Student: Which surface does this nanobody cover on its target, a cupin domain-containing protein from Histoplasma? Here are the sequences.

Target: MSDEQTPQRVITTHDASAASIFDTSVPTTVPVVEFPSGLATFSTQYATEGFPVSLSANTDIQIYCNHLANPGGIVINNGTIMRTIVMKPGGLSHMHRTISVDTGVVIDGSLELLLDSGESRILRKGDVFVQRATMHMWKNTSSTEPATMVVFTQPCAPLEVAGKLLEEEHRV

Starting nanobody: DVQLVESGGGLVQPGGSLRLSCAASESIVGKYSMAWYRQGPGEQRELVAVITTSGSLSYADSVKGRFTISRDNAKNMVYLLMSNLRPEDTAVYYCNRIWEGPWGQGTQVTVSS

The predicted pose of the binder on its target:
Amino acid sequence: MSDEQTPQRVITTHDASAASIFDTSVPTTVPVVEFPSGLATFSTQYATEGFPVSLSANTDIQIYCNHLANPGGIVINNGTIMRTIVMKPGGLSHMHRTISVDTGVVIDGSLELLLDSGESRILRKGDVFVQRATMHMWKNTSSTEPATMVVFTQPCAPLEVAGKLLEEEHRV
Amino acid sequence: DVQLVESGGGLVQPGGSLRLSCAASESIVGKYSMAWYRQGPGEQRELVAVITTSGSLSYADSVKGRFTISRDNAKNMVYLLMSNLRPEDTAVYYCNRIWEGPWGQGTQVTVSS
């Protein structure tokens, strides 16, 4: 039987004696959700709001659980969201911008990151990216194998470039 | 527990017009970028029109100049005005936030002589 084990997401916390323990209030398997296109899936591994992040009374865990139950988008206002994204074979996203800094790493397969300038890069396992509110699309380079990345997204302050205030944009 | 109800579809002749409506159960229309998608027979769901929170509009090349997306934030409604319809526009039309579900039932548009 081949391995069908889903990757774990592990959370640490404290007991009543302040000893470090593993949290058991949240399942270690994270829901997999399809993007509307059907060409990729994502799992929201964690989400926080505020800086510094408040851990008191498990406030951060509660905020994360609320985001799982009531998704608020791919960029959280005044917060960070961590996702695993799987691009299906032949999958691609549309060209888009969010007003955010997106950092991440390709952990399996190969993805092409295309920018609106026409420039692109192929990113493979272990390659890291930092996107600074850029217009981009993702393309799986394989028609037969999925590709996987882990992405952290944080909102950024308003950004003006060449006299234009950059805004959320989608090219269909 | 967001719910979306699409309506306004129907059977129309080539060259005709329809106005689709989308009612959201919560105040999301002004908080998130909203979109219309369509799914034709045997096809994957396709993004056809977007309106961002700031009001910027985008359209798929196949519908540009014929379709207009709009919204009424106070009524929590999104609209798609479709004109000069063609047989290839035949599909179930859905509205949603651009990155996430849940989905409504959609509304069927059929363009046929």

Tutor: It covers the target's loops around P36 and P71 to I74, the histidines H94 and H96, and the tail from E167 to V172. Numbering runs sequentially along each chain, without an antibody scheme. Every structure and outcome here is a computed prediction, untested by experiment.

Student: Each round alters the binder and is compared with the parent, the best design so far. Take Y32->R/W99->E. In CDR1, Y32 touches target G72; in CDR3, W99 lies against target F35, I74, H94, H96 and H170.

Tutor: Predicted affinity holds steady, so the parent stays. R32 keeps G72 and hydrogen-bonds to the backbone of target P71. E99 loses H96 and H170 but hydrogen-bonds to H94, while binder R45 reaches target P36. These gains may offset the lost aromatic surface.

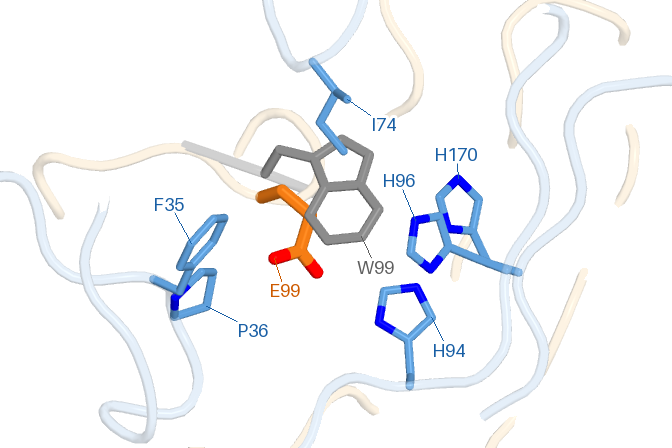
Close-up of W99->E with target F35, I74, H94, H96 and H170, showing the old side chain in gray, the new in orange and the target in blue. Dashes in these pictures mark polar contacts in a single prediction; the text counts only contacts that most of the models share.

Student: What about R97->I in CDR3? The arginine hydrogen-bonds to the backbone of target P71.

Tutor: This design outperforms in silico and becomes the parent. I97 gives up that bond and rests against target G72. Glycine leaves its backbone exposed, and a compact hydrophobic group may cover it more cheaply than a flexible, charged one.

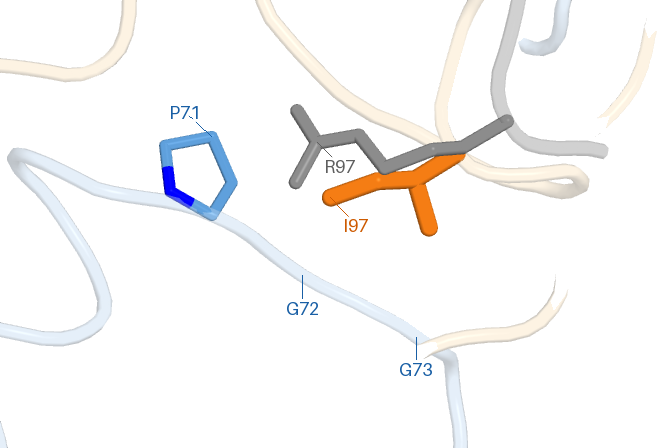
R97->I beside target P71, G72 and G73.

Student: Then comes Y59->F/I97->Y. Y59, in CDR2, only grazes target V172, and I97 has that G72 contact.

Tutor: Computed binding is about level, and neither substitution is kept. F59 remains marginal, while Y97 shifts onto target P71. A ring against proline may be a fair trade for the glycine contact.

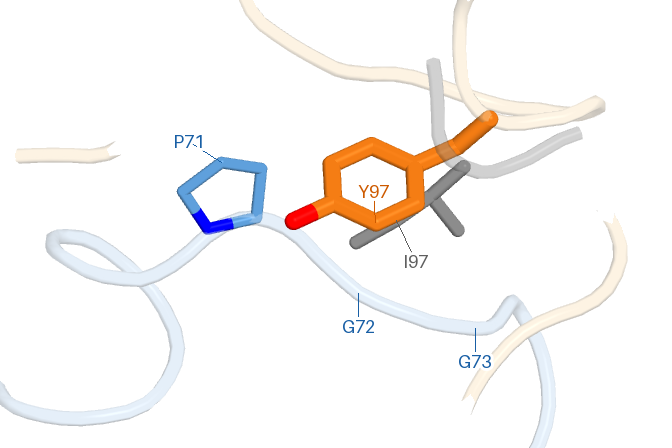
I97->Y with target P71, G72 and G73.

Student: How does T52->R/S56->V fare? In CDR2, T52 leans on target E168 and S56 brushes target E167.

Tutor: Predicted affinity falls sharply. The binder has no reliable placement, so there are no new contacts to interpret. Arginine near glutamates sounds attractive, but it may simply not fit; the valine could also be responsible.

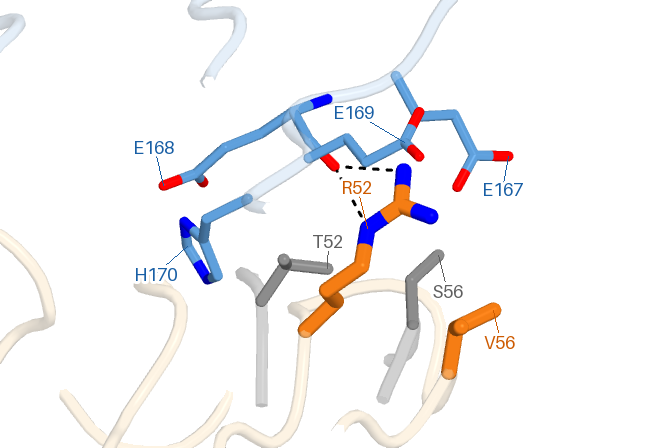
T52->R/S56->V near target E167, E168 and H170.

Student: And T52->R/S58->L? Besides T52's contact with E168, this involves S58 in CDR2, which hydrogen-bonds to the backbone of target H170.

Tutor: It is expected to be a much weaker binder, again with an uncertain pose. R52 recurs and so looks suspect, but leucine also removes a hydrogen-bonding hydroxyl.

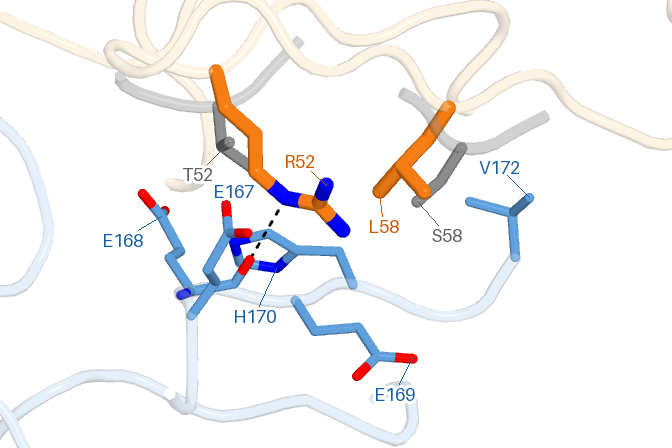
T52->R/S58->L near target E168, H170 and V172.

Student: What does S58->V do alone, replacing the serine bonded to H170's backbone?

Tutor: Computed binding goes down. V58 touches target H170 but cannot make the side-chain hydrogen bond, and binder V50 loses its own H170 contact. A small polar residue seems to suit this backbone better than a branched hydrophobic one.

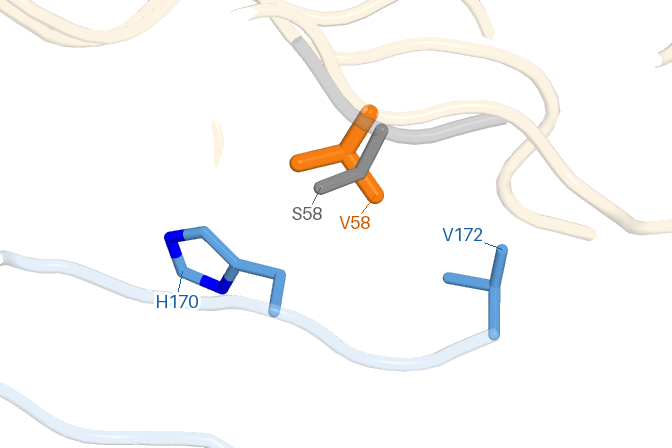
S58->V with target H170 and V172.

Student: Consider W99->Q/E100->L. W99 spans target F35, I74 and the histidines. In this parent, its CDR3 neighbor E100 touches target F42 and P71 and forms a salt bridge with target R83.

Tutor: The pair underperforms in silico. Q99 hydrogen-bonds to target H94 but loses H96 and H170. L100 meets target F35, F42, G73 and I74, without the salt bridge. Since the parent's glutamate has gone too, and round one tolerates similar losses at 99, the tryptophan cannot be singled out.

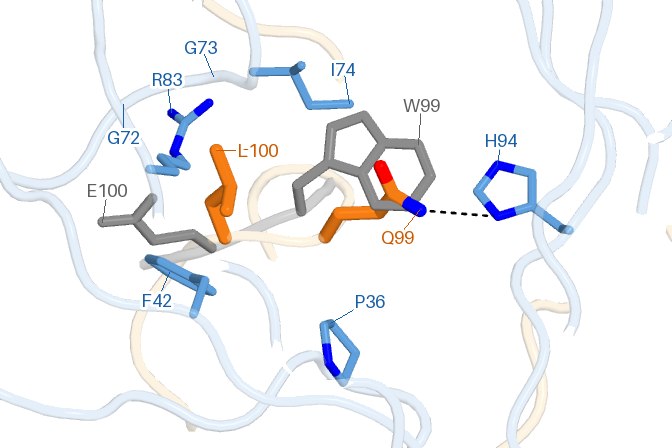
W99->Q/E100->L with target F42, I74, R83 and H94.

Student: What happens with Y32->V/S58->I, where Y32 covers target G72 and S58 bonds to target H170?

Tutor: There is a steep fall in predicted affinity, and no dependable pose emerges. That fits the poor showing of valine and leucine at 58, though V32 may add to the damage.

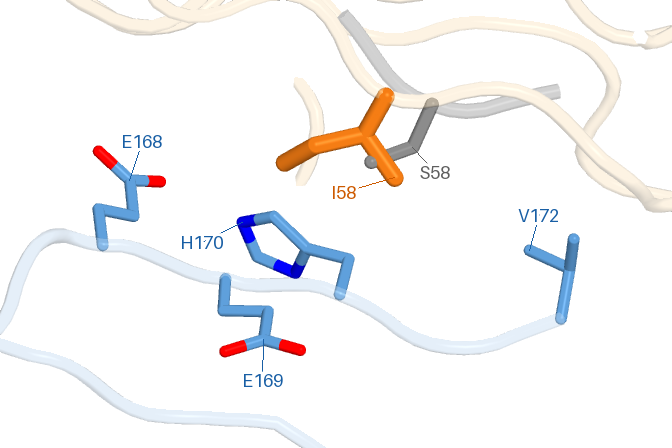
S58->I near target H170 and V172.

Student: In CDR3, I98 sits against target H170. What about I98->L?

Tutor: It performs much like the parent in silico and is not adopted. L98 keeps H170, and binder E100 gains a hydrogen bond to the backbone of target G73. Either isomer apparently gives the histidine ring enough nonpolar surface.

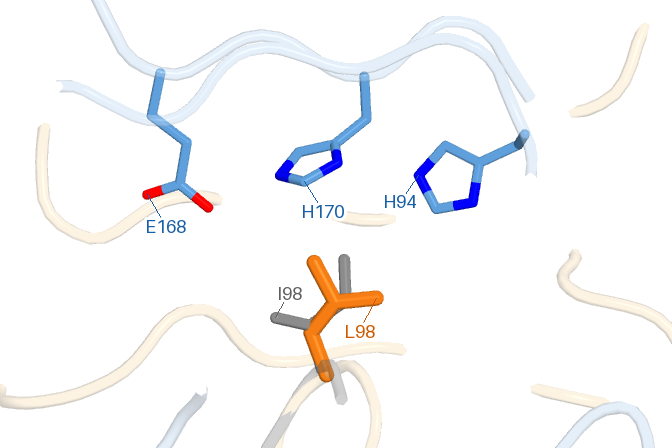
I98->L with target H94, E168 and H170.

Student: S33, in CDR1, hydrogen-bonds to target E168. How about S33->K?

Tutor: Computed binding goes far down, and the complex cannot be placed with confidence. Lysine could in principle pair with glutamate, but it may be too long for a spot where serine already reaches.

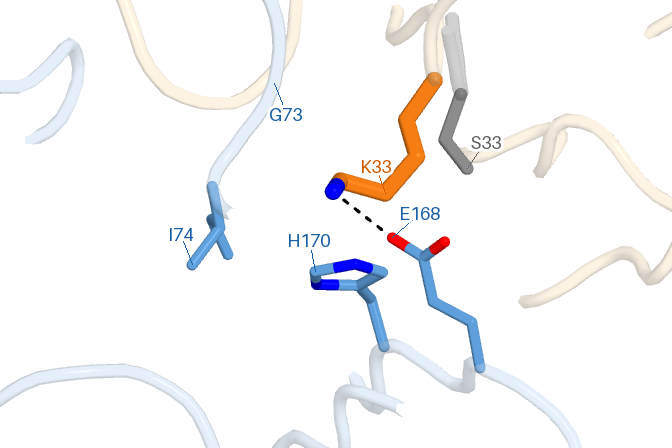
S33->K near target I74, E168 and H170.

Student: And S33->D/G101->L? S33 has that E168 bond, while G101 in CDR3 hardly reaches target P71.

Tutor: This pair underperforms badly in silico. D33 hydrogen-bonds to target H170 but puts its negative charge against E168. L101 contacts P71, and binder E100 bonds to the backbone of target G72. Charge repulsion is the likeliest cause, although the leucine is not tested separately.

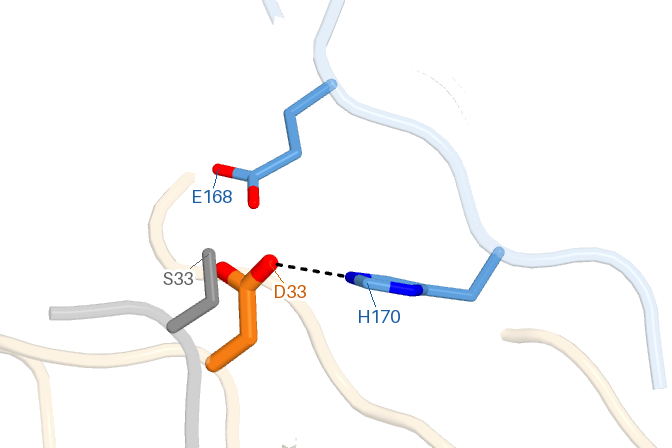
S33->D with target E168 and H170.

Student: What of Y59->F by itself, at that faint contact with target V172?

Tutor: Predicted affinity is essentially unchanged, and the parent stands. F59 is just as peripheral, so the hydroxyl seems to contribute little.

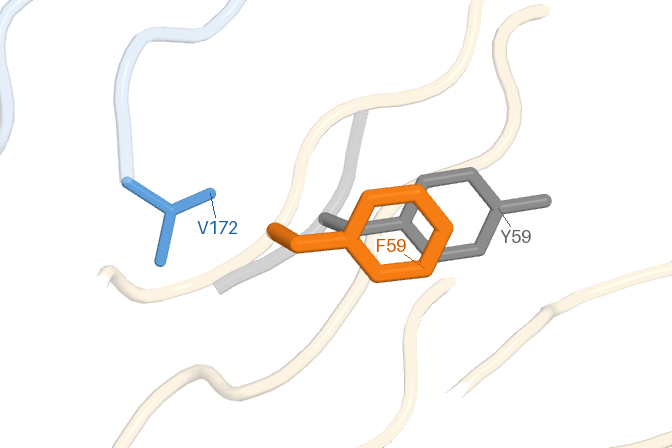
Y59->F beside target V172.

Student: Take Y32->L/G101->Y. Y32 rests on target G72, and G101 skims target P71.

Tutor: It is expected to bind about as well as the parent, which stays. L32 keeps G72, and Y101 reaches target V33. Binder I97 moves from G72 to P71, binder V2 also meets P71, and binder I98 gains target H94. The contacts do not explain why these additions bring no benefit.

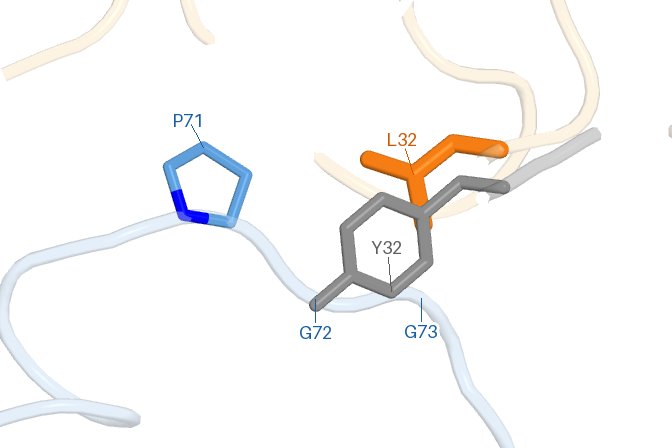
Y32->L with target P71, G72 and G73.

Student: What follows from I97->R/W99->D? I97 touches target G72, and W99 covers target F35, I74 and the histidines.

Tutor: Computed binding goes down. R97 bonds to the backbone of target P71 again, and D99 retains only F35. Binder E100 trades target F42 for G73. Aspartate is probably too short to fill the tryptophan's space, but undoing round two could itself account for the decline.

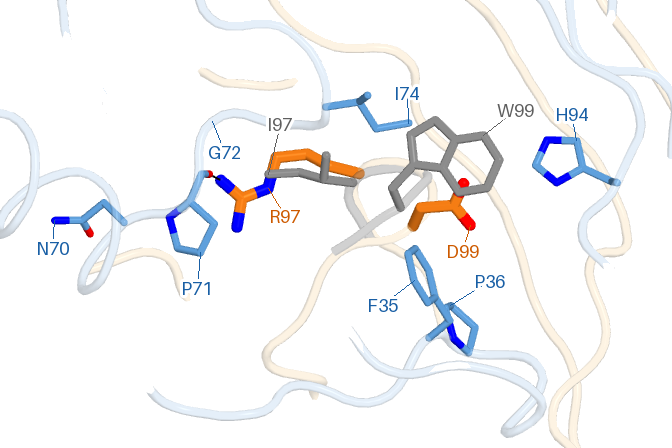
I97->R/W99->D with target F35, P71, G72, I74 and H94.

Student: And I97->R/E100->V? I97 lies on target G72, while E100 touches target F42 and P71 and pairs with R83.

Tutor: That is expected to be a weaker binder. R97 bonds to P71's backbone and touches G72. V100 contacts P71 and G72 but loses F42 and the salt bridge. Those losses may matter, though the returning arginine again clouds the comparison.

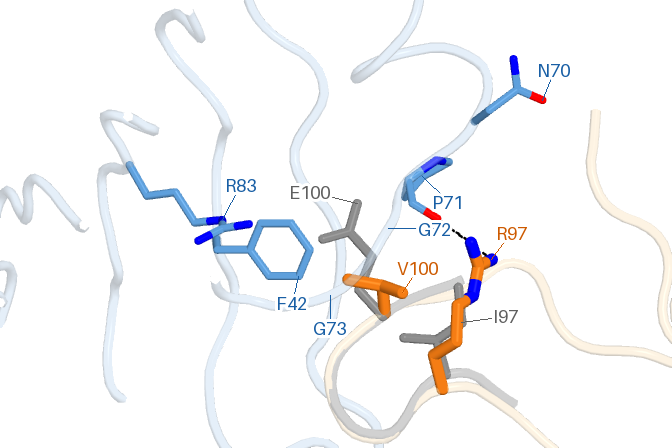
I97->R/E100->V with target F42, P71, G72 and R83.

Student: How does T52->G/E100->Y do? T52 meets target E168, and E100 has target F42, P71 and R83.

Tutor: Predicted affinity rises, and both substitutions pass into the new parent. G52 makes no stable target contact. Y100 lies against target V33, F42 and P71, and its backbone hydrogen-bonds to that of G72. Elsewhere, binder V2 reaches target P71, binder I98 reaches target H94, and binder S58 bonds to the backbone of target V172. An aromatic ring on this hydrophobic patch may outweigh the salt bridge, or glycine may let CDR2 settle; neither is isolated.

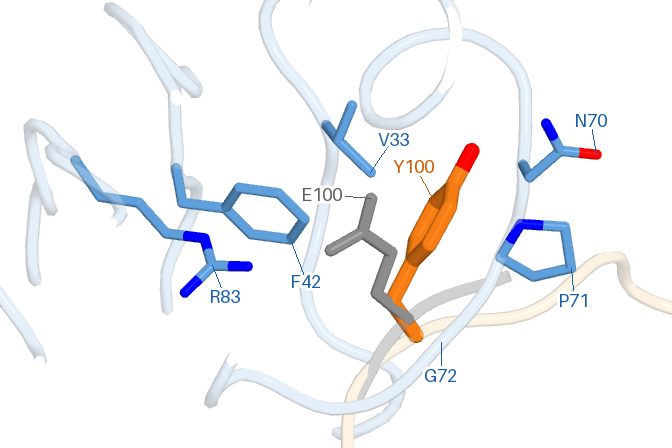
E100->Y with target V33, F42, P71, G72 and R83.

Student: From there, consider I98->R/Y100->W. I98 now touches target H94 and H170, and Y100 covers target V33, F42 and P71.

Tutor: Computed binding drops a long way. R98 hydrogen-bonds to H170 but loses H94. W100 keeps F42, P71 and a bond to target G72, yet loses V33. Binder S33 gains H170 contact, but binder V2 and P102 leave P71, and binder R45 loses its bond to the backbone of target P36. A charge among the histidines or an oversized ring could be shifting the interface.

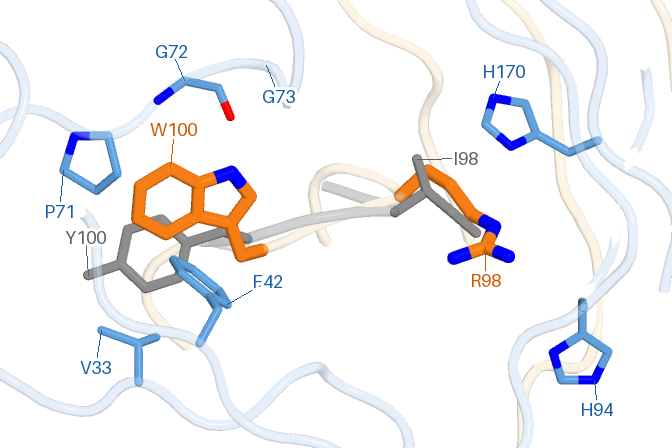
I98->R/Y100->W with target V33, F42, P71, H94 and H170.

Student: What about Y100->L alone, replacing the ring on target V33, F42 and P71?

Tutor: It underperforms the parent in silico. L100 keeps F42 and the backbone bond to target G72, and touches target I74, but gives up V33 and P71. Binder R45 loses its P36 bond, and binder W99 loses target G73. Leucine probably lacks the reach to span the patch as tyrosine does.

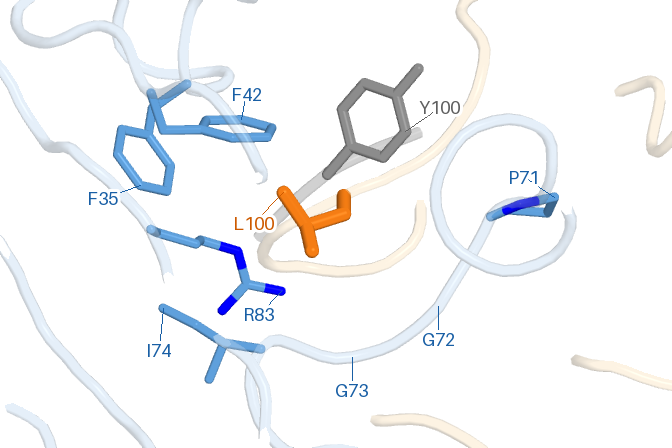
Y100->L with target F42, P71, G72 and I74.

Student: So which design comes out best?

Tutor: The one carrying T52->G/R97->I/E100->Y. It is expected to be a stronger binder than the start, and its predicted interface is moderately confident.

Final nanobody: DVQLVESGGGLVQPGGSLRLSCAASESIVGKYSMAWYRQGPGEQRELVAVIGTSGSLSYADSVKGRFTISRDNAKNMVYLLMSNLRPEDTAVYYCNIIWYGPWGQGTQVTVSS

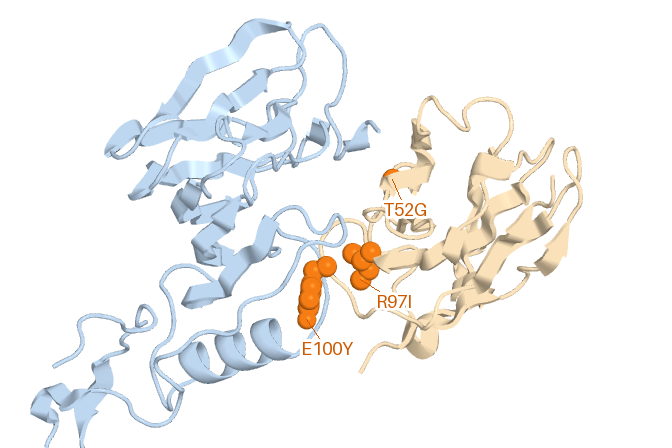
The whole final complex, with the target pale blue, the binder pale orange and the side chains that differ from the start as orange spheres.

Student: What does this target want from a binder?

Tutor: The predictions favor a largely hydrophobic CDR3: isoleucine over arginine at 97, isoleucine or leucine at 98 against target H170, and tyrosine over leucine at 100, spanning target V33, F42 and P71. Binder W99 covers target I74 and the histidines, although glutamate is tolerated there alongside R32. The binder's framework adds Y37, R45 and W103 at target P36, and L47 at target H94 and V172.

Along the target's tail, they favor small residues: serine at binder 33 to hydrogen-bond with E168 and H170, serine at 58 to meet the backbone, and glycine or threonine at 52. Binder positions 32, 59 and 101 look more permissive. The predictions argue against either lysine or aspartate at 33 and hydrophobic replacements at 58. Arginine at 52 or 98 and tryptophan at 100 also look unfavorable, though each appears only with another substitution.